# Substitutions in a minibinder directed at a YpoC-like protein

A phenylalanine on a target helix is the most distinctive residue of this binding site, which otherwise mixes aliphatic, polar and charged side chains. The target is a YpoC-like domain-containing protein from Pontibacillus yanchengensis, possibly a single domain of it, and the binder is a helical miniprotein of 65 residues. All structures and binding outcomes here are computed, and none has been measured experimentally.

Target sequence: MYSIDSIDTWKKERDYIASLYKSRQNQKASSCMEKHIIGFIQSLYQLNEREYRDDASIHKDIEGFQYKPMNTVDRLTFIDHSKQHYHAYIQLDELYESLEKQFAKAKVLKKKDQS

Starting binder sequence: MSLSEEEREERRNQIIHWISQNFDKSKEERKAGLRELGYSDEDINAGYEKLEKMFKEFLKRLLSQ

Here is the predicted structure of the unmutated complex.
């Protein structure tokens, strides 16, 4: 599934993005970050077996998800608003780490139900 | 005495900044922490209203792609 692809894509690109911030190429880093923020949301929907729609319900959808990092909506909001700064990179990396753990949790629970 | 809008905006920004440093806590734990620091419920609610508005603006950009 391309939800795993988003986590793998982040892992492959995150060191380059960090180097952009460290060399003060903050606008370029911010553009890269935006793509991975979108990828995170898409992966989160797929983890919860939902498709997002073109409406204002994404906030409510995420709040109701069984598998999500703690404080997902607030953390995404902060990351997007501050993506010109290295701190947003740190926050997004933590959020992707949490997402990967949620995928592992969901995999275990689905196997247990199938046994 | 009422606060100016500039002073209220500064408080909202201070609250949002503090929230960003405390994502290891739940929303209710963060609200309790803000009360302990001396923020009123009015200030805390205004901070979260601003955060929600920021999220809606983010979603608008996302949905336009």

At the start, the binder's third helix lies across the target's Ile37, Ile38, Ile58, His59, Val73 and Thr77. Its first helix and the following loop meet the target's Phe78 and Asn71. Each trial makes one substitution in the working design, meaning the best design so far, and is compared with it.

Trial 1. Aspartate 24, a binder loop residue that only grazes the target's Met70, is changed to proline. The predicted effect on binding is negative, and the working design is retained. The variant has no reliable docked arrangement. Proline may distort a loop in which the flanking binder residues, Phe23 and Lys25, make backbone hydrogen bonds to the target's Asn71.

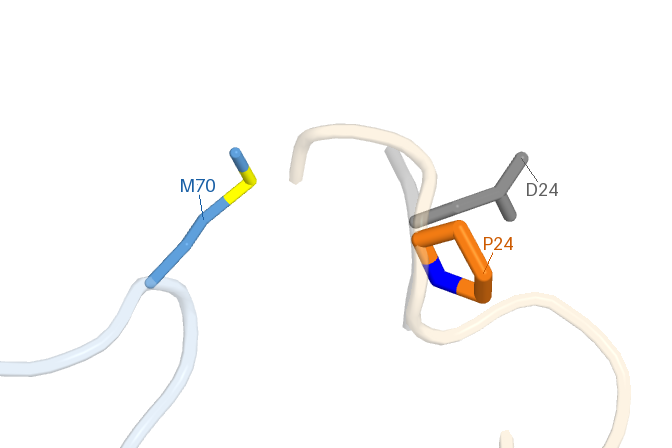
Aspartate 24 to proline beside the target's Met70, with the old side chain in gray, the new one in orange and target residues in blue. These views use one predicted model apiece and draw its polar contacts as dashes; the text follows the consensus of the predictions, so the two can differ.

Trial 2. Arginine 61 in the binder's third helix is changed to serine. The arginine forms a salt bridge with the target's Asp80 and lies near the like charge of its Lys83. Predicted affinity falls, and the substitution is dropped. The complex cannot be modelled with confidence. Serine is short and uncharged, so losing the salt bridge probably costs more than relieving any repulsion gains.

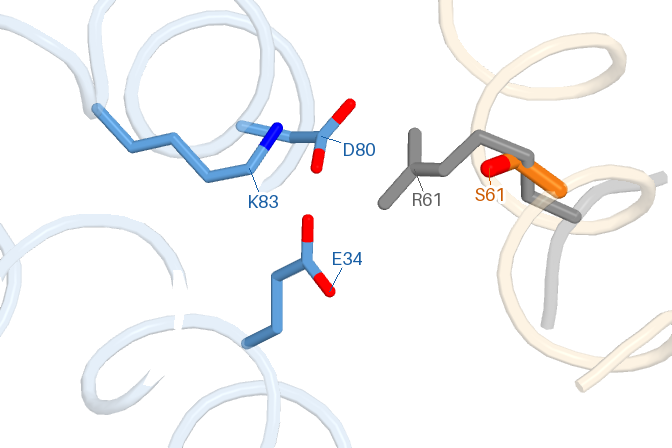
Arginine 61 to serine, with the target's Glu34, Asp80 and Lys83.

Trial 3. Phenylalanine 23 in the binder's loop is changed to glutamine. Its ring rests against the target's Asp74, Arg75 and Phe78, and its backbone bonds to Asn71. Computationally, the variant binds favorably compared with the working design and replaces it. Gln23 keeps the backbone bond and the contacts with Arg75 and Phe78, but leaves Asp74. The binder's Ile16, Ile19 and Leu51 now also meet Phe78. A slimmer, polar side chain may suit the charged surroundings while letting these aliphatic residues close around the target's ring.

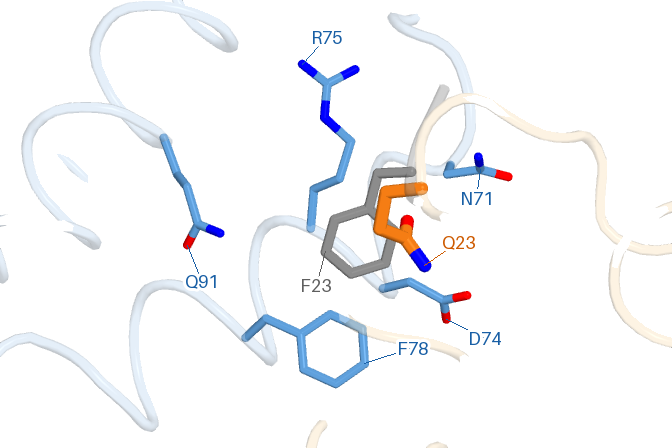
Phenylalanine 23 to glutamine, with the target's Asn71, Asp74, Arg75, Phe78 and Gln91.

Trial 4. Arginine 61, which in the working design now forms salt bridges with the target's Glu34 and Asp80, is changed to lysine. In terms of predicted binding, this is a step backward, and arginine stays. Lys61 keeps the bridge to Asp80 and remains near Lys83, but loses Glu34. Nearby, the binder's Phe58 exchanges the target's Leu76 for Ile41, and its Leu62 loses Ile37. Since neither serine nor lysine matches arginine, the reach and broad hydrogen-bonding group of arginine seem to matter in addition to its charge.

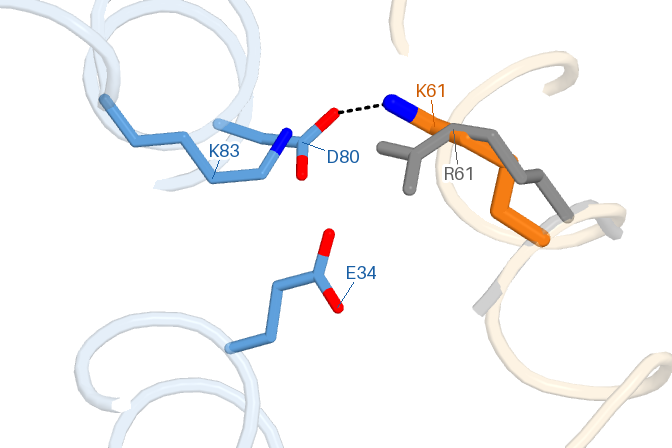
Arginine 61 to lysine, with the target's Glu34, Asp80 and Lys83.

Trial 5. Isoleucine 16, which lies in the binder's first helix against the target's Phe78, is changed to serine. The prediction is severely impaired binding, and the working design stands. No dependable placement of the binder emerges. A small hydroxyl side chain probably cannot cover the aromatic ring as isoleucine does, and it may also loosen the binder's own helix packing.

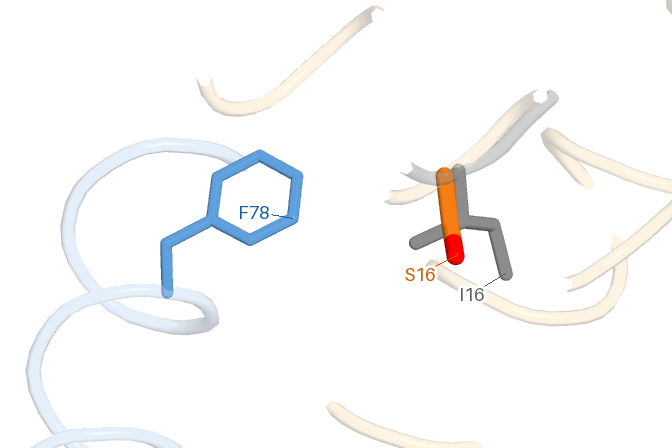
Isoleucine 16 to serine, with the target's Phe78.

Trial 6. Glutamine 23, which touches the target's Arg75 and Phe78 and bonds to Asn71 through its backbone, is changed to tryptophan. Bearing this substitution, the binder is predicted to bind far less strongly, so glutamine is kept. The model gives no trustworthy interface to inspect. Glutamine outperforms both phenylalanine and tryptophan here, which suggests that a bulky aromatic ring crowds this part of the site.

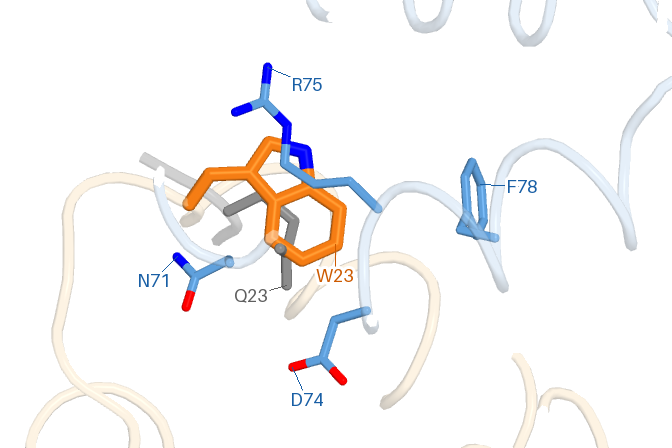
Glutamine 23 to tryptophan, with the target's Asn71, Asp74, Arg75 and Phe78.

Trial 7. Phenylalanine 58 in the binder's third helix, which sits among the target's Ile37, Leu76, Thr77 and Asp80, is changed to tyrosine. The computed effect on binding is strongly negative, and the variant is set aside. Its position on the target is uncertain. Tyrosine adds only a hydroxyl, so the likely problem is too little room, or the burial of a polar group against nonpolar side chains.

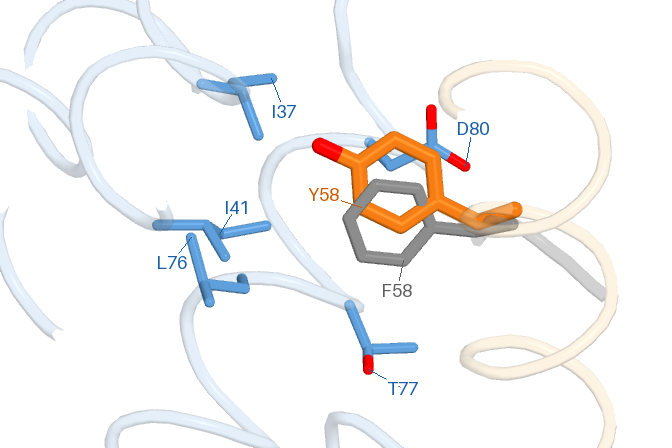
Phenylalanine 58 to tyrosine, with the target's Ile37, Ile41, Leu76, Thr77 and Asp80.

Trial 8. Phenylalanine 58, with the same target neighbors, is changed to methionine. Predicted affinity rises sharply, and this variant becomes the working design. Met58 touches Ile37 and Asp80 but no longer Leu76 or Thr77, so added contacts do not explain the gain. Taken with the tyrosine result, it suggests a tight space that accepts a flexible, nonpolar chain more readily than a rigid ring.

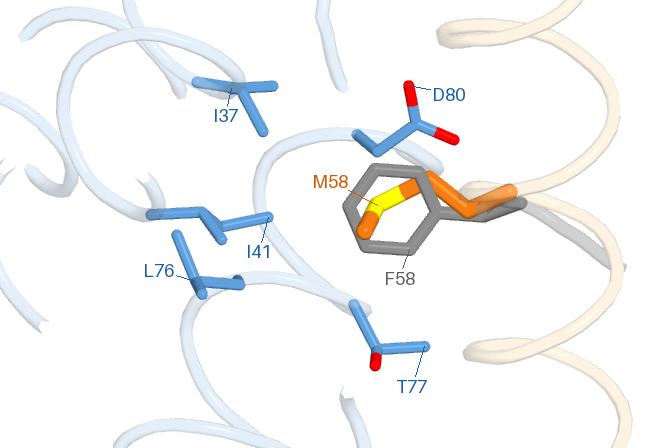
Phenylalanine 58 to methionine, with the target's Ile37, Ile41, Leu76, Thr77 and Asp80.

Trial 9. Arginine 8, which lies in the binder's first helix and has no persistent contact with the target, is changed to lysine. Computationally, the variant binds comparably to the working design, which is retained. Lys8 also stays clear of the target, as is plausible for a charge-preserving exchange outside the interface.

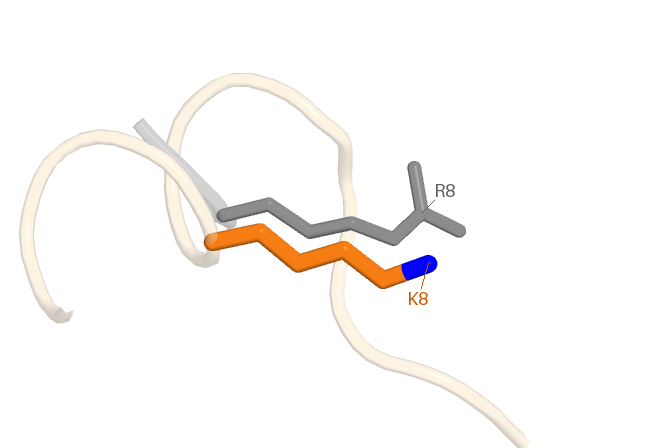
Arginine 8 to lysine, with no target residue near enough to be drawn.

Trial 10. Lysine 56, which lies in the binder's third helix against the target's His59, is changed to arginine. For predicted binding, this is neither a gain nor a loss, and lysine stays. Arg56 makes no consistent contact with the target. The lysine's contact with His59 therefore appears to contribute little.

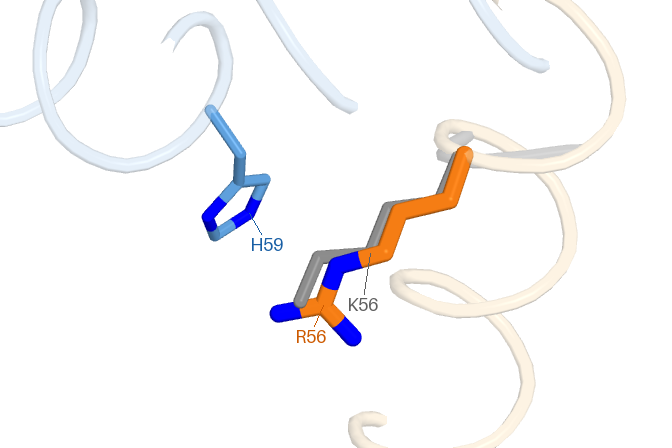
Lysine 56 to arginine, with the target's His59.

Trial 11. Leucine 62 in the binder's third helix, which contacts the target's Glu34, Ile37 and Ile38, is changed to arginine. The model indicates greatly impaired binding, and the substitution is discarded. Arg62 still touches Glu34 and Ile38 and gains a salt bridge with Glu34, but it loses Ile37 and comes near the positive Lys83. The binder's Arg61 loses its own bridge to Glu34, and its Leu51 loses the target's Thr77. The new ion pair thus seems merely to displace an existing one, at the expense of nonpolar packing.

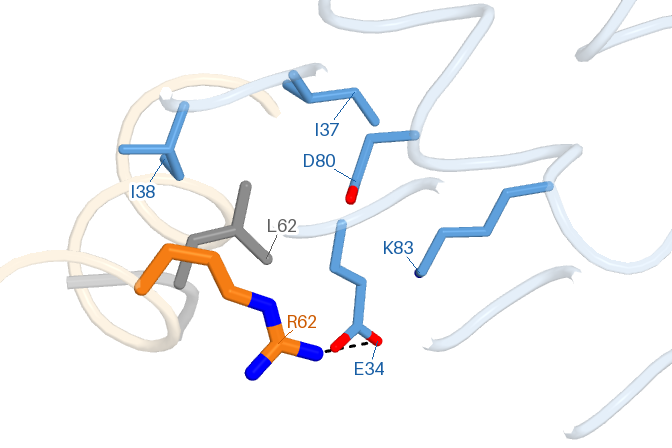
Leucine 62 to arginine, with the target's Glu34, Ile37, Ile38, Asp80 and Lys83.

Trial 12. Isoleucine 16, the binder residue resting on the target's Phe78, is changed to tryptophan. With this substitution, the binder is expected to bind less strongly, and isoleucine is kept. Trp16 maintains the Phe78 contact and also reaches the target's His81, so the contacts alone do not account for the decline. With serine also unfavorable, the position appears to prefer a nonpolar side chain of moderate size.

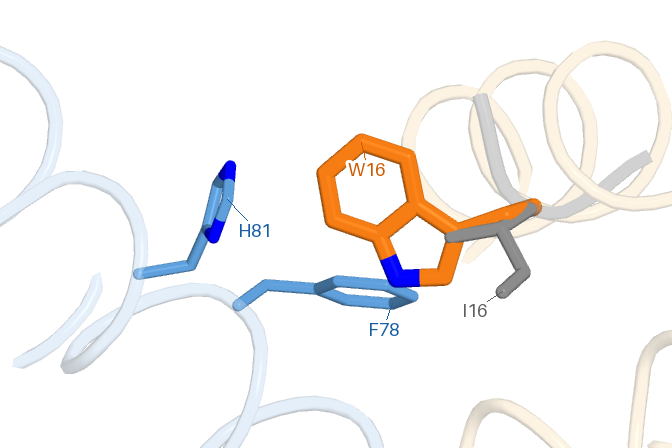
Isoleucine 16 to tryptophan, with the target's Phe78 and His81.

Trial 13. Phenylalanine 55 in the binder's third helix, which fits against the target's Ile58, His59, Val73 and Leu76, is changed to leucine. The modelled effect on binding is strongly negative, and the working design is unchanged. Leu55 retains His59 and Val73 but falls short of Ile58 and Leu76. The binder's Met58 shifts from the target's Ile37 to Leu76, and its Leu63 loses Asp55. Leucine probably underfills this pocket, disturbing the fit further along the helix.

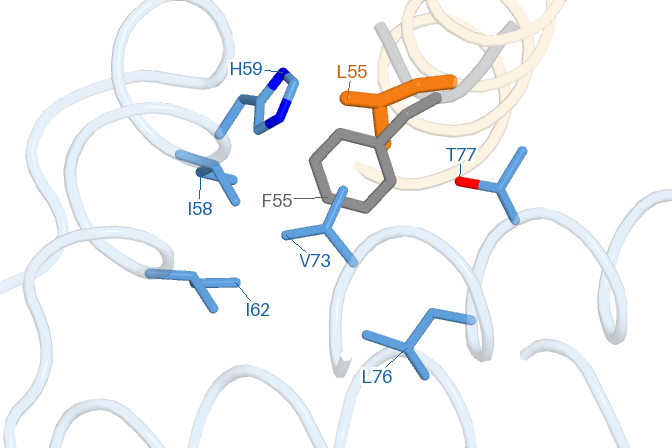
Phenylalanine 55 to leucine, with the target's Ile58, His59, Ile62, Val73, Leu76 and Thr77.

Trial 14. Phenylalanine 55, in that same pocket, is changed to tryptophan. Predicted affinity holds roughly steady, so phenylalanine remains. Trp55 keeps the phenylalanine's contacts and adds the target's Ile62. The binder's Glu52 switches from packing against the target's His59 to hydrogen bonding with it, while its Met58 loses Ile37. These changes may offset each other. Given the leucine result, the pocket seems to need a large side chain, with either ring sufficient.

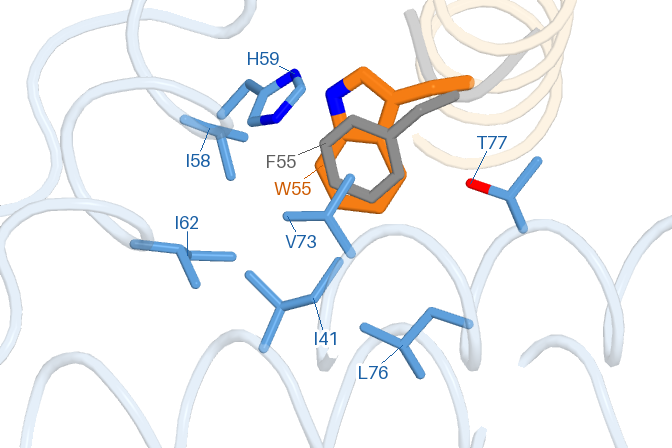
Phenylalanine 55 to tryptophan, with the target's Ile41, Ile58, His59, Ile62, Val73, Leu76 and Thr77.

Trial 15. Arginine 30 in the binder's second helix is changed to glutamine. The arginine makes a hydrogen bond to the target's Asn71 and a salt bridge with its Asp74. Computationally, the variant binds favorably compared with the working design and takes its place. Gln30 only brushes Asn71, the salt bridge is gone, and the binder's Leu51 loses the target's Thr77. The contacts do not explain the improvement. One possibility is that confining and desolvating the arginine costs more than its bonds return.

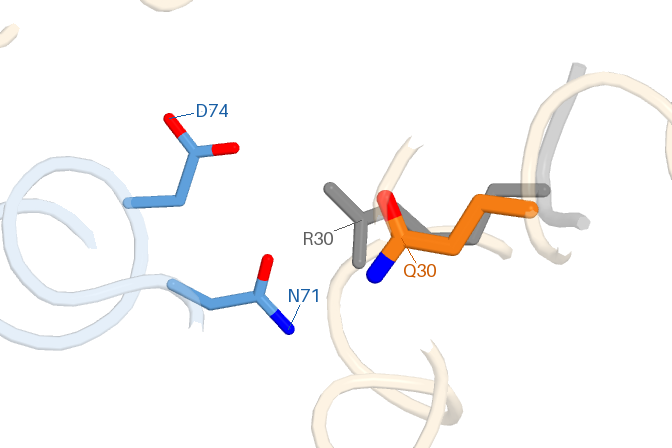
Arginine 30 to glutamine, with the target's Asn71 and Asp74.

Trial 16. Glutamine 65, the binder's terminal residue, has no lasting target contact in the working design and is changed to histidine. In terms of predicted binding, this is neither a gain nor a loss, and glutamine is retained. His65 likewise finds no stable partner, consistent with a chain end that contributes little.

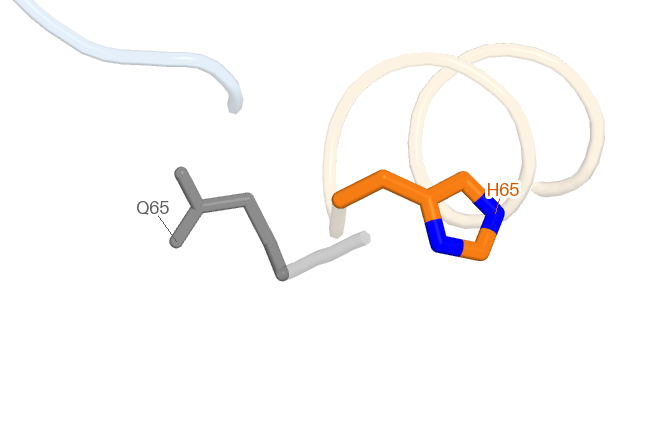
Glutamine 65 to histidine, with the old binder laid onto the new pose and no target residue near enough to be drawn.

The best design overall is the one from trial 15, which carries phenylalanine 23 to glutamine, phenylalanine 58 to methionine and arginine 30 to glutamine. Its interface is modelled with confidence, and its predicted binding is far better than that of the starting design.

Final binder sequence: MSLSEEEREERRNQIIHWISQNQDKSKEEQKAGLRELGYSDEDINAGYEKLEKMFKEMLKRLLSQ

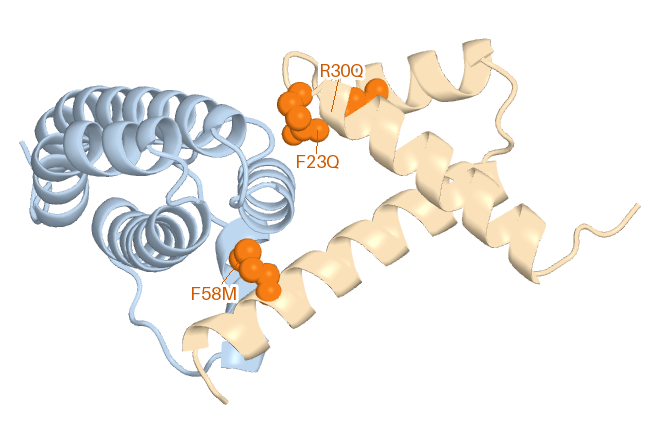
The whole final complex, with the target in pale blue, the binder in pale orange and the side chains that differ from the start as orange spheres.

Against this target, the predictions favor nonpolar side chains of well-matched size, mainly along the binder's third helix. Binder position 55 needs a large aromatic residue against the target's Ile58, His59, Val73 and Leu76, where leucine appears too small. Position 58, beside the target's Ile37 and Asp80, does best with flexible methionine and worst with tyrosine. Position 62 favors leucine over arginine on the target's Ile37 and Ile38, and position 61 favors arginine, over lysine or serine, as the partner for Asp80.

The target's Phe78 anchors the other part of the interface, surrounded by the binder's Ile16, Ile19, Ser20, Gln23 and Leu51. Here the predictions favor a medium-sized aliphatic residue at position 16 and glutamine rather than an aromatic ring at 23. They disfavor proline at 24, between the backbone bonds to the target's Asn71, and prefer neutral glutamine to arginine at 30. The substitutions tried at binder positions 8, 56 and 65 make little predicted difference. An extra contact or salt bridge is not in itself a predicted gain, particularly when it comes at the expense of nonpolar fit.